Target, peptide deformylase from Bacteria: MAILKVARMGHPVLRRAAKPVDPAQIGSPAVQGLIRNMLDTVEEYEGAGLAAPQVHASVRIVVLTLDPDAGMEVWINPVITPTTLDQLESYEGCLSVPGLRGCVRRAAEVHVEALDATGAPISLDLEGFPAIVAQHECDHLDGVLYVDRVERRTLTFTEEHNRWGALLWDASEPTEDAHDPSLDPSDTSHQAEA

Starting minibinder: RIWIEERRDRRGRPYYIIIREFRFDDDRYVIDILIVFPRRGDRWRIWRFRIYIDRRTRRIRIDYEIFWVDIDDVEDIIDRFLR

In silico complex, binder last:
């Protein structure tokens, strides 16, 4: 078990296109060791996913969580394709951009082709939260960080997002029409300890 | 309204889903979801989702957190969530 050092925005490895893994090498100690260490690293840092460039390995491997029923997924050489014009937005964060969050629009549905940790083929259709995470992690393989796609005015410190984020959603209404603050979920105190 | 559900993962381990709905007005509401994974040892895993829905603008925002919490703090997390 090893917790790997996470590259931070500004490090050149995060801006390179990662190289495909030779399928014949997936079973090698080097690739299997990297996968194991990535899984340990993402769990240690409480991430939804991690891409190999974030741990200084410029190869096309991501690990990610998709649903409560399954453990972490491992994708090698993933190809991700939007399957709808519909988009979802979410405030994303990234282990390589610590202390910040920002609102990003992602395709609501995607198709993914990849290899698993054993080299067996994966073909998945994803929507919602899994689709958001998949797009975020696969972007890393092409040197793209969420801050490249962020709505710039929404970029914020995590602590400020936890304190004010729900209020900003509520306050986006025209002011003359929003008069029932008693149903406001703006109490953010329960988030501050994540 | 609050919904509570027990499910099992692929290894047969239980996890619990707690769902709440809050409304700002006729068109704007939040679905708040807490997923609690009991684990052996001193720490439990939490997935937290807040899904903001605005039907007039057709906007959906998904905020999420995934974290570990000390077992001593789990009740406090759930209590705050249910408020």
């Amino acid at each position: 078990m090893a917790i790997l050092k996470v590259a931070r925005m500004g490090h050149p490895v995060l801006r390179r296109a990662a190289k495909p893994v030779d399928p014949a090498q997936i079973g090698s100690p080097a690739v299997q060791g990297l996968i194991r260490n990535m899984l340990d690293t993402v769990e240690e840092y409480e991430g939804a996913g991690l891409a190999a460039p974030q741990v200084h390995a410029s190869v096309r491997i991501v690990v990610l969580t998709l649903d409560p029923d399954a453990g972490m997924e491992v994708w090698i050489n993933p190809v991700i394709t939007p399957t709808t014009l519909d988009q979802l937005e979410s405030y994303e964060g990234c282990l390589s951009v610590p202390g910040l969050r920002g609102c990003v629009r992602r395709a609501a549905e995607v198709h993914v082709e990849a290899l698993d940790a054993t080299g067996a083929p994966i073909s998945l259709d994803l929507e919602g939260f899994p689709a958001i995470v998949a797009q975020h992690e696969c972007d890393h393989l092409d040197g793209v960080l969420y801050v490249d796609r962020v709505e710039r005015r929404t970029l914020t410190f995590t602590e400020e997002h936890n304190r004010w984020g729900a209020l900003l959603w509520d306050a986006s209404e025209p002011t003359e029409d929003a008069h029932d603050p008693s149903l406001d979920p703006s109490d953010t105190s329960h988030q501050a300890e994540a | 309204r609050i919904w509570i559900e027990e499910r099992r993962d692929r290894r047969g381990r239980p996890y619990y889903i707690i769902i709440r709905e809050f409304r700002f007005d006729d068109d704007r509401y939040v679905i708040d979801i807490l997923i609690v994974f009991p684990r052996r040892g001193d720490r439990w895993r939490i997935w937290r989702f807040r899904i903001y829905i605005d039907r007039r603008t057709r906007r959906i925002r998904i905020d999420y957190e995934i974290f570990w919490v000390d077992i001593d703090d789990v009740e406090d997390i759930i209590d705050r969530f249910l408020r």

The site includes a target strand spanning Leu88 to Tyr91, helix residues such as Phe129 and Ala166, and loops around Ala48, Pro68 and Trp169. All structures and binding effects here come from computation rather than measurement. Mutations are always in the binder, and each candidate is compared with the working design, the best so far.

The first candidate has arginine in place of Asp26, a loop residue without steady target contact, and asparagine in place of Asp54, which lies against target Trp169 near Glu173. The pair is likely an improvement and becomes the working design. The binder shifts, and Asn54 hydrogen-bonds to target Asp170, while Arg26 stays free. Removing a negative charge beside acidic residues plausibly helps, although neither mutation is isolated.

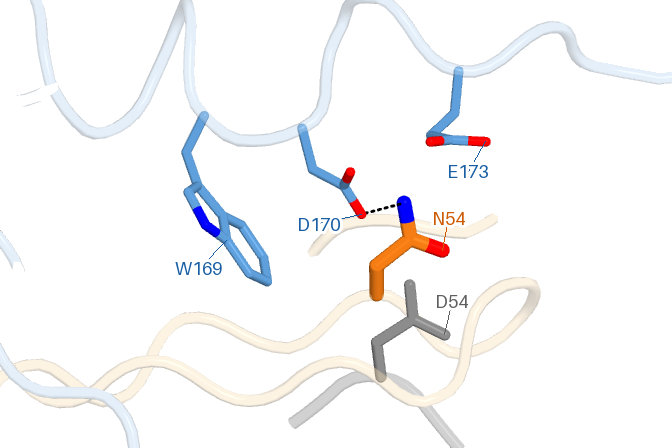
Asparagine in place of Asp54 near target Trp169, Asp170 and Glu173, with the old side chain gray, the new one orange and target residues blue. The close-ups each come from a single predicted structure, whose polar contacts are dashed; some don't hold up in repeat predictions, and the text doesn't count them.

Valine in place of Ile66 shortens a fifth-strand side chain that rests on target Ala48. If tested, it should come out behind the working design. Val66 only grazes target Glu46 and Ala192, and hydrogen bonds from binder Arg28 and Thr57 disappear. Reduced packing may be the cost in this pose.

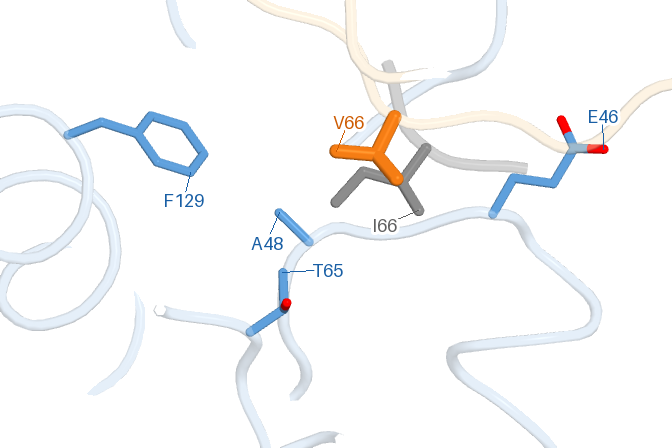
Valine in place of Ile66, with target Glu46, Ala48 and Phe129.

Next come leucine in place of Phe24, lysine in place of Arg45 and isoleucine in place of Asp63. Phe24 touches target Ala166 and Leu167, Arg45 bonds to the target's Pro68 backbone, and Asp63 pairs with target Arg101 and His161. Together they leave the predicted hold far looser. No reliable pose emerges, so contacts cannot explain the result.

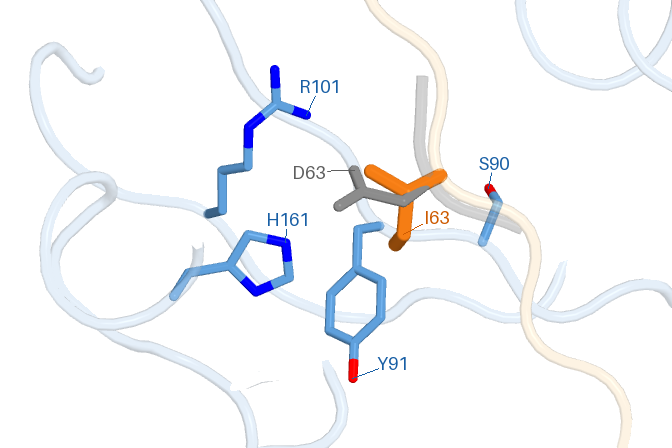
Isoleucine in place of Asp63, overlaid on the earlier pose, with target Tyr91, Arg101 and His161.

Another candidate has glutamate in place of Tyr15, which contacts target Asp69, and valine in place of Ile62, which touches target Ser90 and pairs backbones with Glu89 and Tyr91. The target is expected to find this a looser partner. Val62 keeps the backbone bonds but loses Ser90, and Glu15 makes no lasting contact. Charge repulsion from target Asp69 or the smaller valine could be responsible.

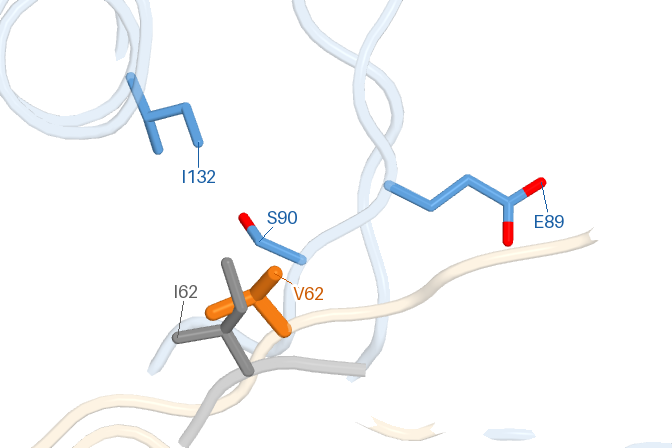
Valine in place of Ile62, with target Glu89, Ser90 and Ile132.

Methionine in place of Arg28 and glutamate in place of Arg45 are combined with tyrosine in place of Ile66. Arg28 bonds to the target backbone at Leu167 and Trp169, Arg45 does so at Pro68, and Ile66 meets target Ala48. The computed verdict is a setback. In a shifted pose, Tyr66 reaches target Gly47, Ala48, Thr65 and Phe129, but Met28 and Glu45 are largely disengaged. The lost hydrogen bonds may outweigh the added packing.

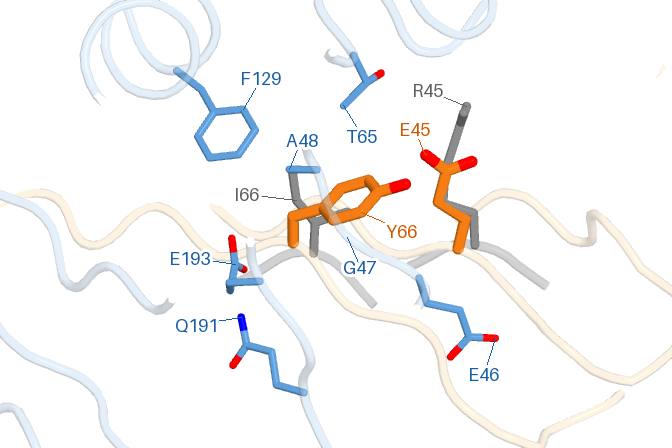
Tyrosine in place of Ile66 and glutamate in place of Arg45, with the old binder overlaid on the new pose, near target Glu46, Ala48 and Phe129.

Tyrosine in place of Arg59, which forms salt bridges with target Glu89 and Asp170, accompanies alanine in place of Ile66, the neighbor of target Ala48. The prediction is that binding weakens greatly. The complex cannot be placed with confidence, so lost charge pairing and lost bulk remain only possible causes.

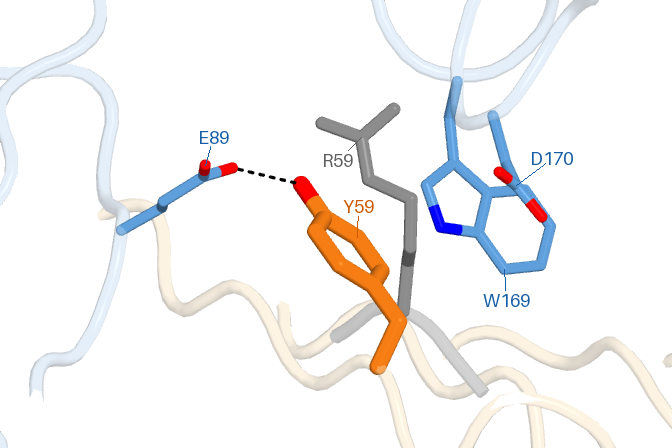
Tyrosine in place of Arg59, with target Glu89, Trp169 and Asp170.

The following candidate has lysine in place of Arg45, the partner of the target's Pro68 backbone, and leucine in place of Arg61. Arg61 lies against target Tyr91, Cys103 and Trp169 and forms salt bridges with Glu89 and Glu151. This is likely an improvement, and both mutations carry forward. The pose moves, Lys45 pairs with target Glu43, and Leu61 contacts target Glu89, Ser90, Tyr91 and Trp169. Leucine may suit these aromatic neighbors, but its share of the gain is unresolved.

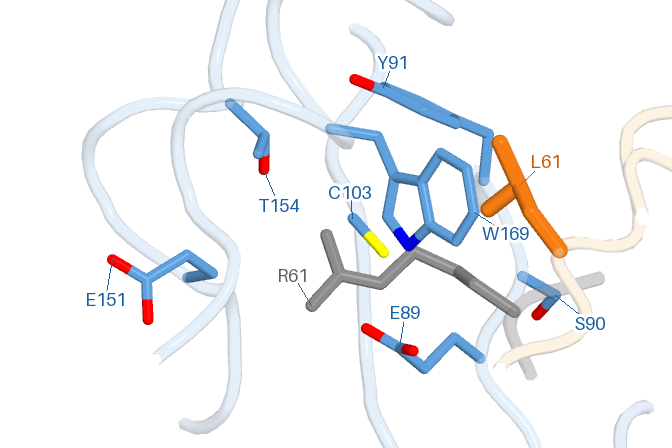
Leucine in place of Arg61, with target Glu89, Tyr91, Glu151 and Trp169.

Three aromatics then change together, with valine in place of Phe37, threonine in place of Phe49 and aspartate in place of Tyr64. Between them, the original rings cover target Ala48, Pro68, Asp69 and Phe129. In a test, this candidate should fall behind the working design. As the binder shifts, Val37 retains only target Pro68, Asp64 retains only target Phe129, and Thr49 disengages. Smaller or more polar side chains probably cover this largely nonpolar patch poorly.

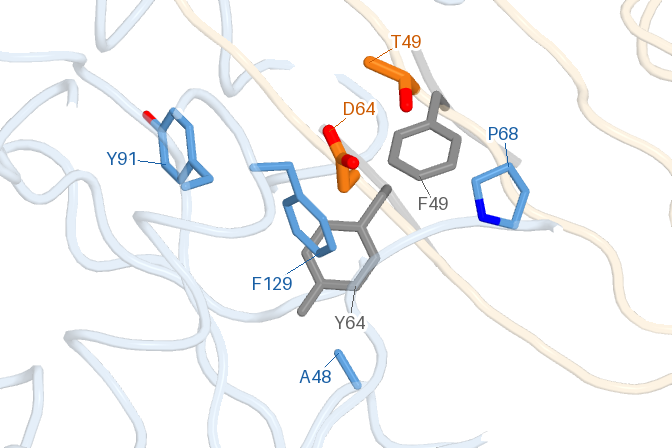
Aspartate in place of Tyr64 and threonine in place of Phe49, with target Ala48, Pro68 and Phe129.

Lysine in place of Arg10 and glutamate in place of Arg23 alter residues with little or no target contact. They come with tyrosine in place of Phe49, which sits against target Pro68 and Phe129. The modelled hold becomes looser. Lys10 and Glu23 stay clear of the target, and Tyr49 merely brushes target Pro68, suggesting that a hydroxyl fits poorly here.

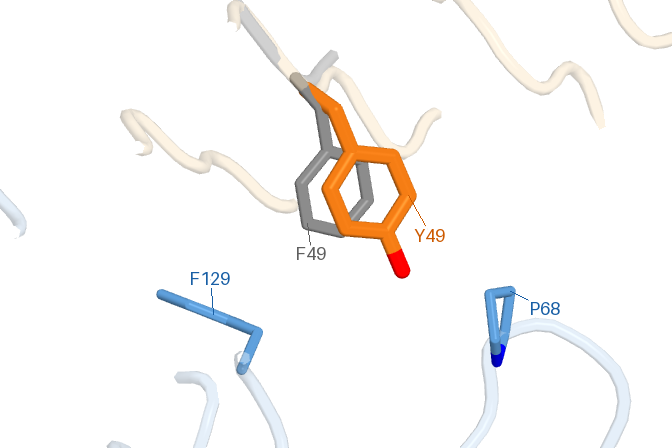
Tyrosine in place of Phe49, with target Pro68 and Phe129.

Tyrosine in place of Ile62 enlarges the residue that touches target Ser90 and pairs with the target strand. The target should find this an essentially unchanged partner, so the working design stands. Tyr62 keeps the backbone bonds and adds target Leu88 and Ile132 in a shifted pose. There appears to be room for a ring, but no reward for it.

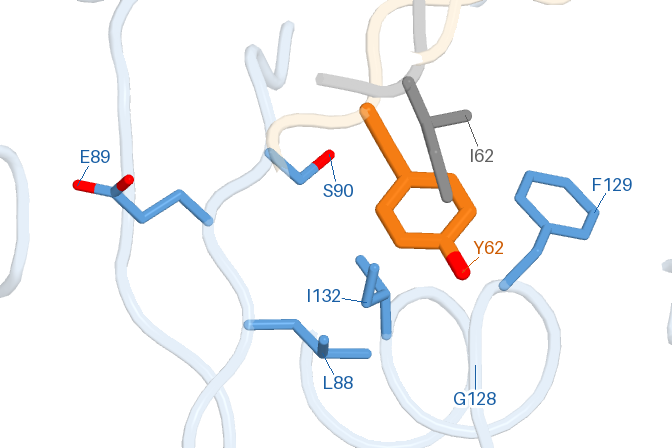
Tyrosine in place of Ile62, with target Leu88, Ser90 and Ile132.

Glutamine in place of Tyr64 alters a residue that contacts target Ala48 and Phe129 and bonds through its backbone to target Arg101. The computed result is a setback. Gln64 keeps only the Phe129 contact, probably because a flexible polar chain fills the space less well than a ring.

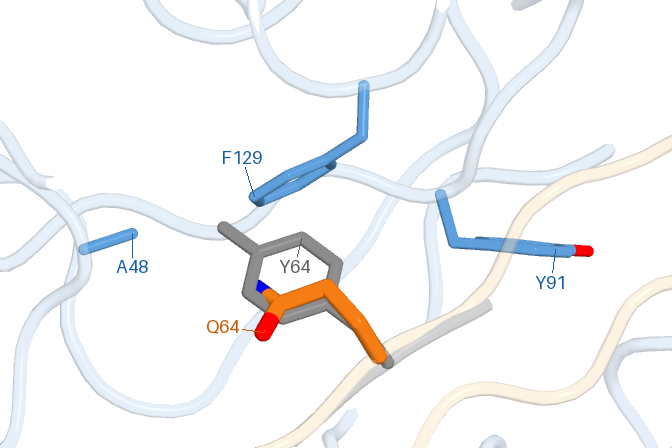
Glutamine in place of Tyr64, with target Ala48, Tyr91 and Phe129.

Valine in place of Arg56, a loop residue with no stable target contact, is paired with arginine in place of Ile66, beside target Ala48. The expectation is that binding weakens. Val56 remains free and Arg66 still meets Ala48, but the pose shifts and binder Trp68 loses target Glu43 and Glu46. A long charged chain at position 66 may displace this end of the strand.

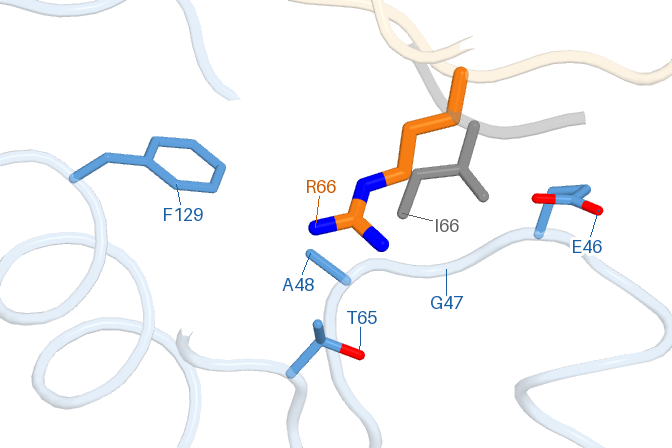
Arginine in place of Ile66, with target Glu46, Gly47 and Ala48.

Tryptophan in place of Tyr64 puts a larger ring at the position facing target Ala48 and Phe129. It is likely a neutral change and is not retained. Trp64 preserves tyrosine's contacts and adds a hydrogen bond to the target's Tyr91 backbone. Considered with the glutamine and aspartate variants, this suggests that aromatic packing matters more than the particular ring.

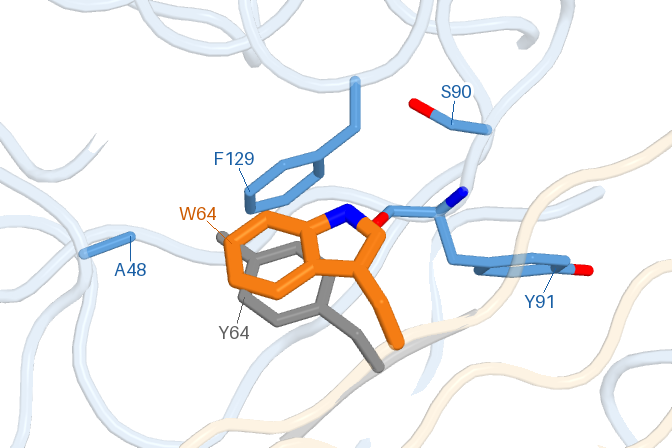
Tryptophan in place of Tyr64, with target Ala48, Tyr91 and Phe129.

A further candidate has tyrosine in place of Asp27, threonine in place of Ile60 and valine in place of Ile66. Asp27 has no steady partner, Ile60 skims target Glu89 and Trp169, and Ile66 rests on target Ala48. If tested, it should come out ahead, and it becomes the working design. In the new pose, Thr60 contacts target Leu88 and pairs backbones with Glu89, Val66 meets target Gly47, and Tyr27 stays free. Better strand pairing may explain the gain. Because valine alone scored worse earlier, it either depends on context or is offset by its companions.

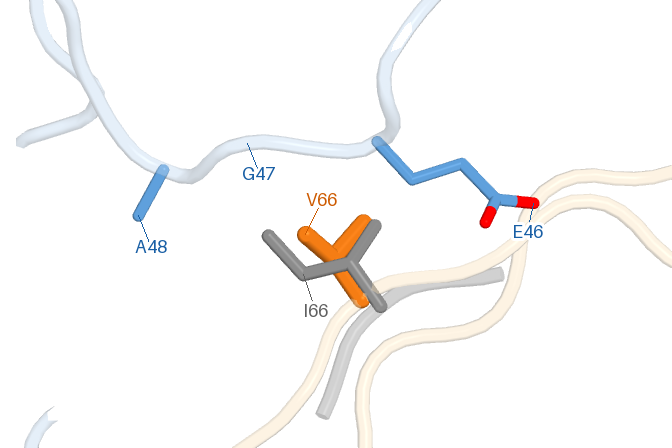
Valine in place of Ile66, with target Glu46, Gly47 and Ala48.

Leucine in place of Tyr52 changes a fourth-strand residue lying against target Ala166 and Trp169. It leaves the predicted hold tighter and is kept. Leu52 has the same partners, while binder Phe24 regains target Ala166 and Leu167 and binder Arg28 bonds to the Ala166 backbone. Binder Ile62 and Asp63 give up some contacts. The smaller side chain may let its neighbors settle closer to the target helix.

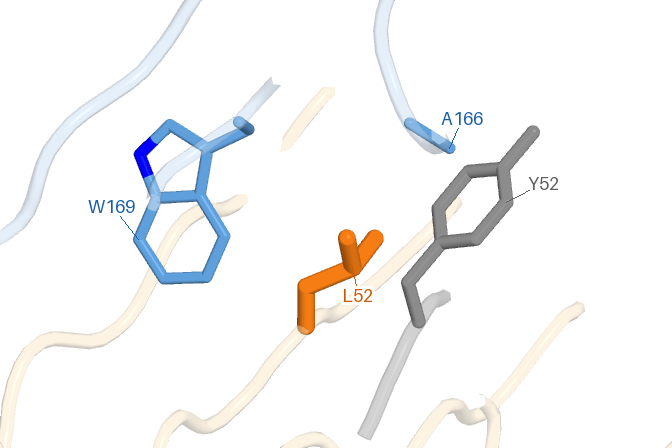
Leucine in place of Tyr52, with target Ala166 and Trp169.

This last candidate is the best overall, with a confidently modelled interface and far better predicted binding than the start. It carries Arg26, Tyr27, Lys45, Leu52, Asn54, Thr60, Leu61 and Val66.

Final sequence: RIWIEERRDRRGRPYYIIIREFRFDRYRYVIDILIVFPRRGDRWKIWRFRILINRRTRRTLIDYEVFWVDIDDVEDIIDRFLR

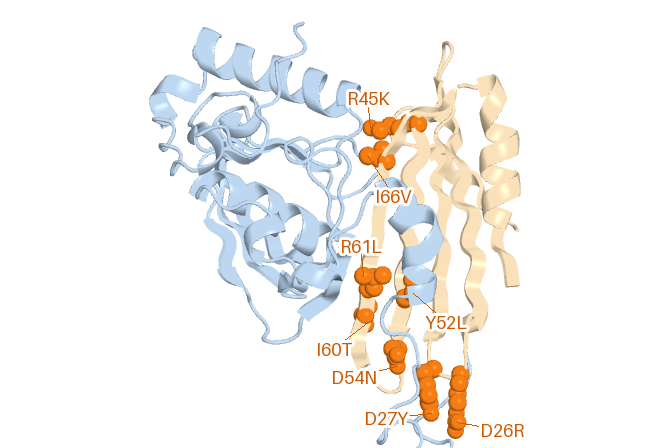
The final complex, with the target pale blue, the binder pale orange and mutated side chains as orange spheres.

The predictions favor a binder whose fifth strand pairs with the target backbone around Glu89, using Thr60, Leu61 and a hydrophobic residue such as isoleucine or tyrosine at position 62. Target Ala48, Pro68 and Phe129 favor aromatic cover from binder Phe37, Trp47, Phe49 and tyrosine or tryptophan at position 64. Near target Ala166 and Trp169, leucine is preferred to tyrosine at position 52. The target's acidic residues appear to suit Lys45, Arg59 and a neutral Asn54, while binder Arg28 and Trp68 supply hydrogen bonds to the target backbone.

The predictions disfavor a small or flexible polar residue at position 64. Other cautions rest on combined mutations: avoid hydroxyl side chains at position 49, glutamate at 15 or 45, and the loss of Arg28, Arg59 or Asp63. At position 66, the best designs use isoleucine or, depending on context, valine.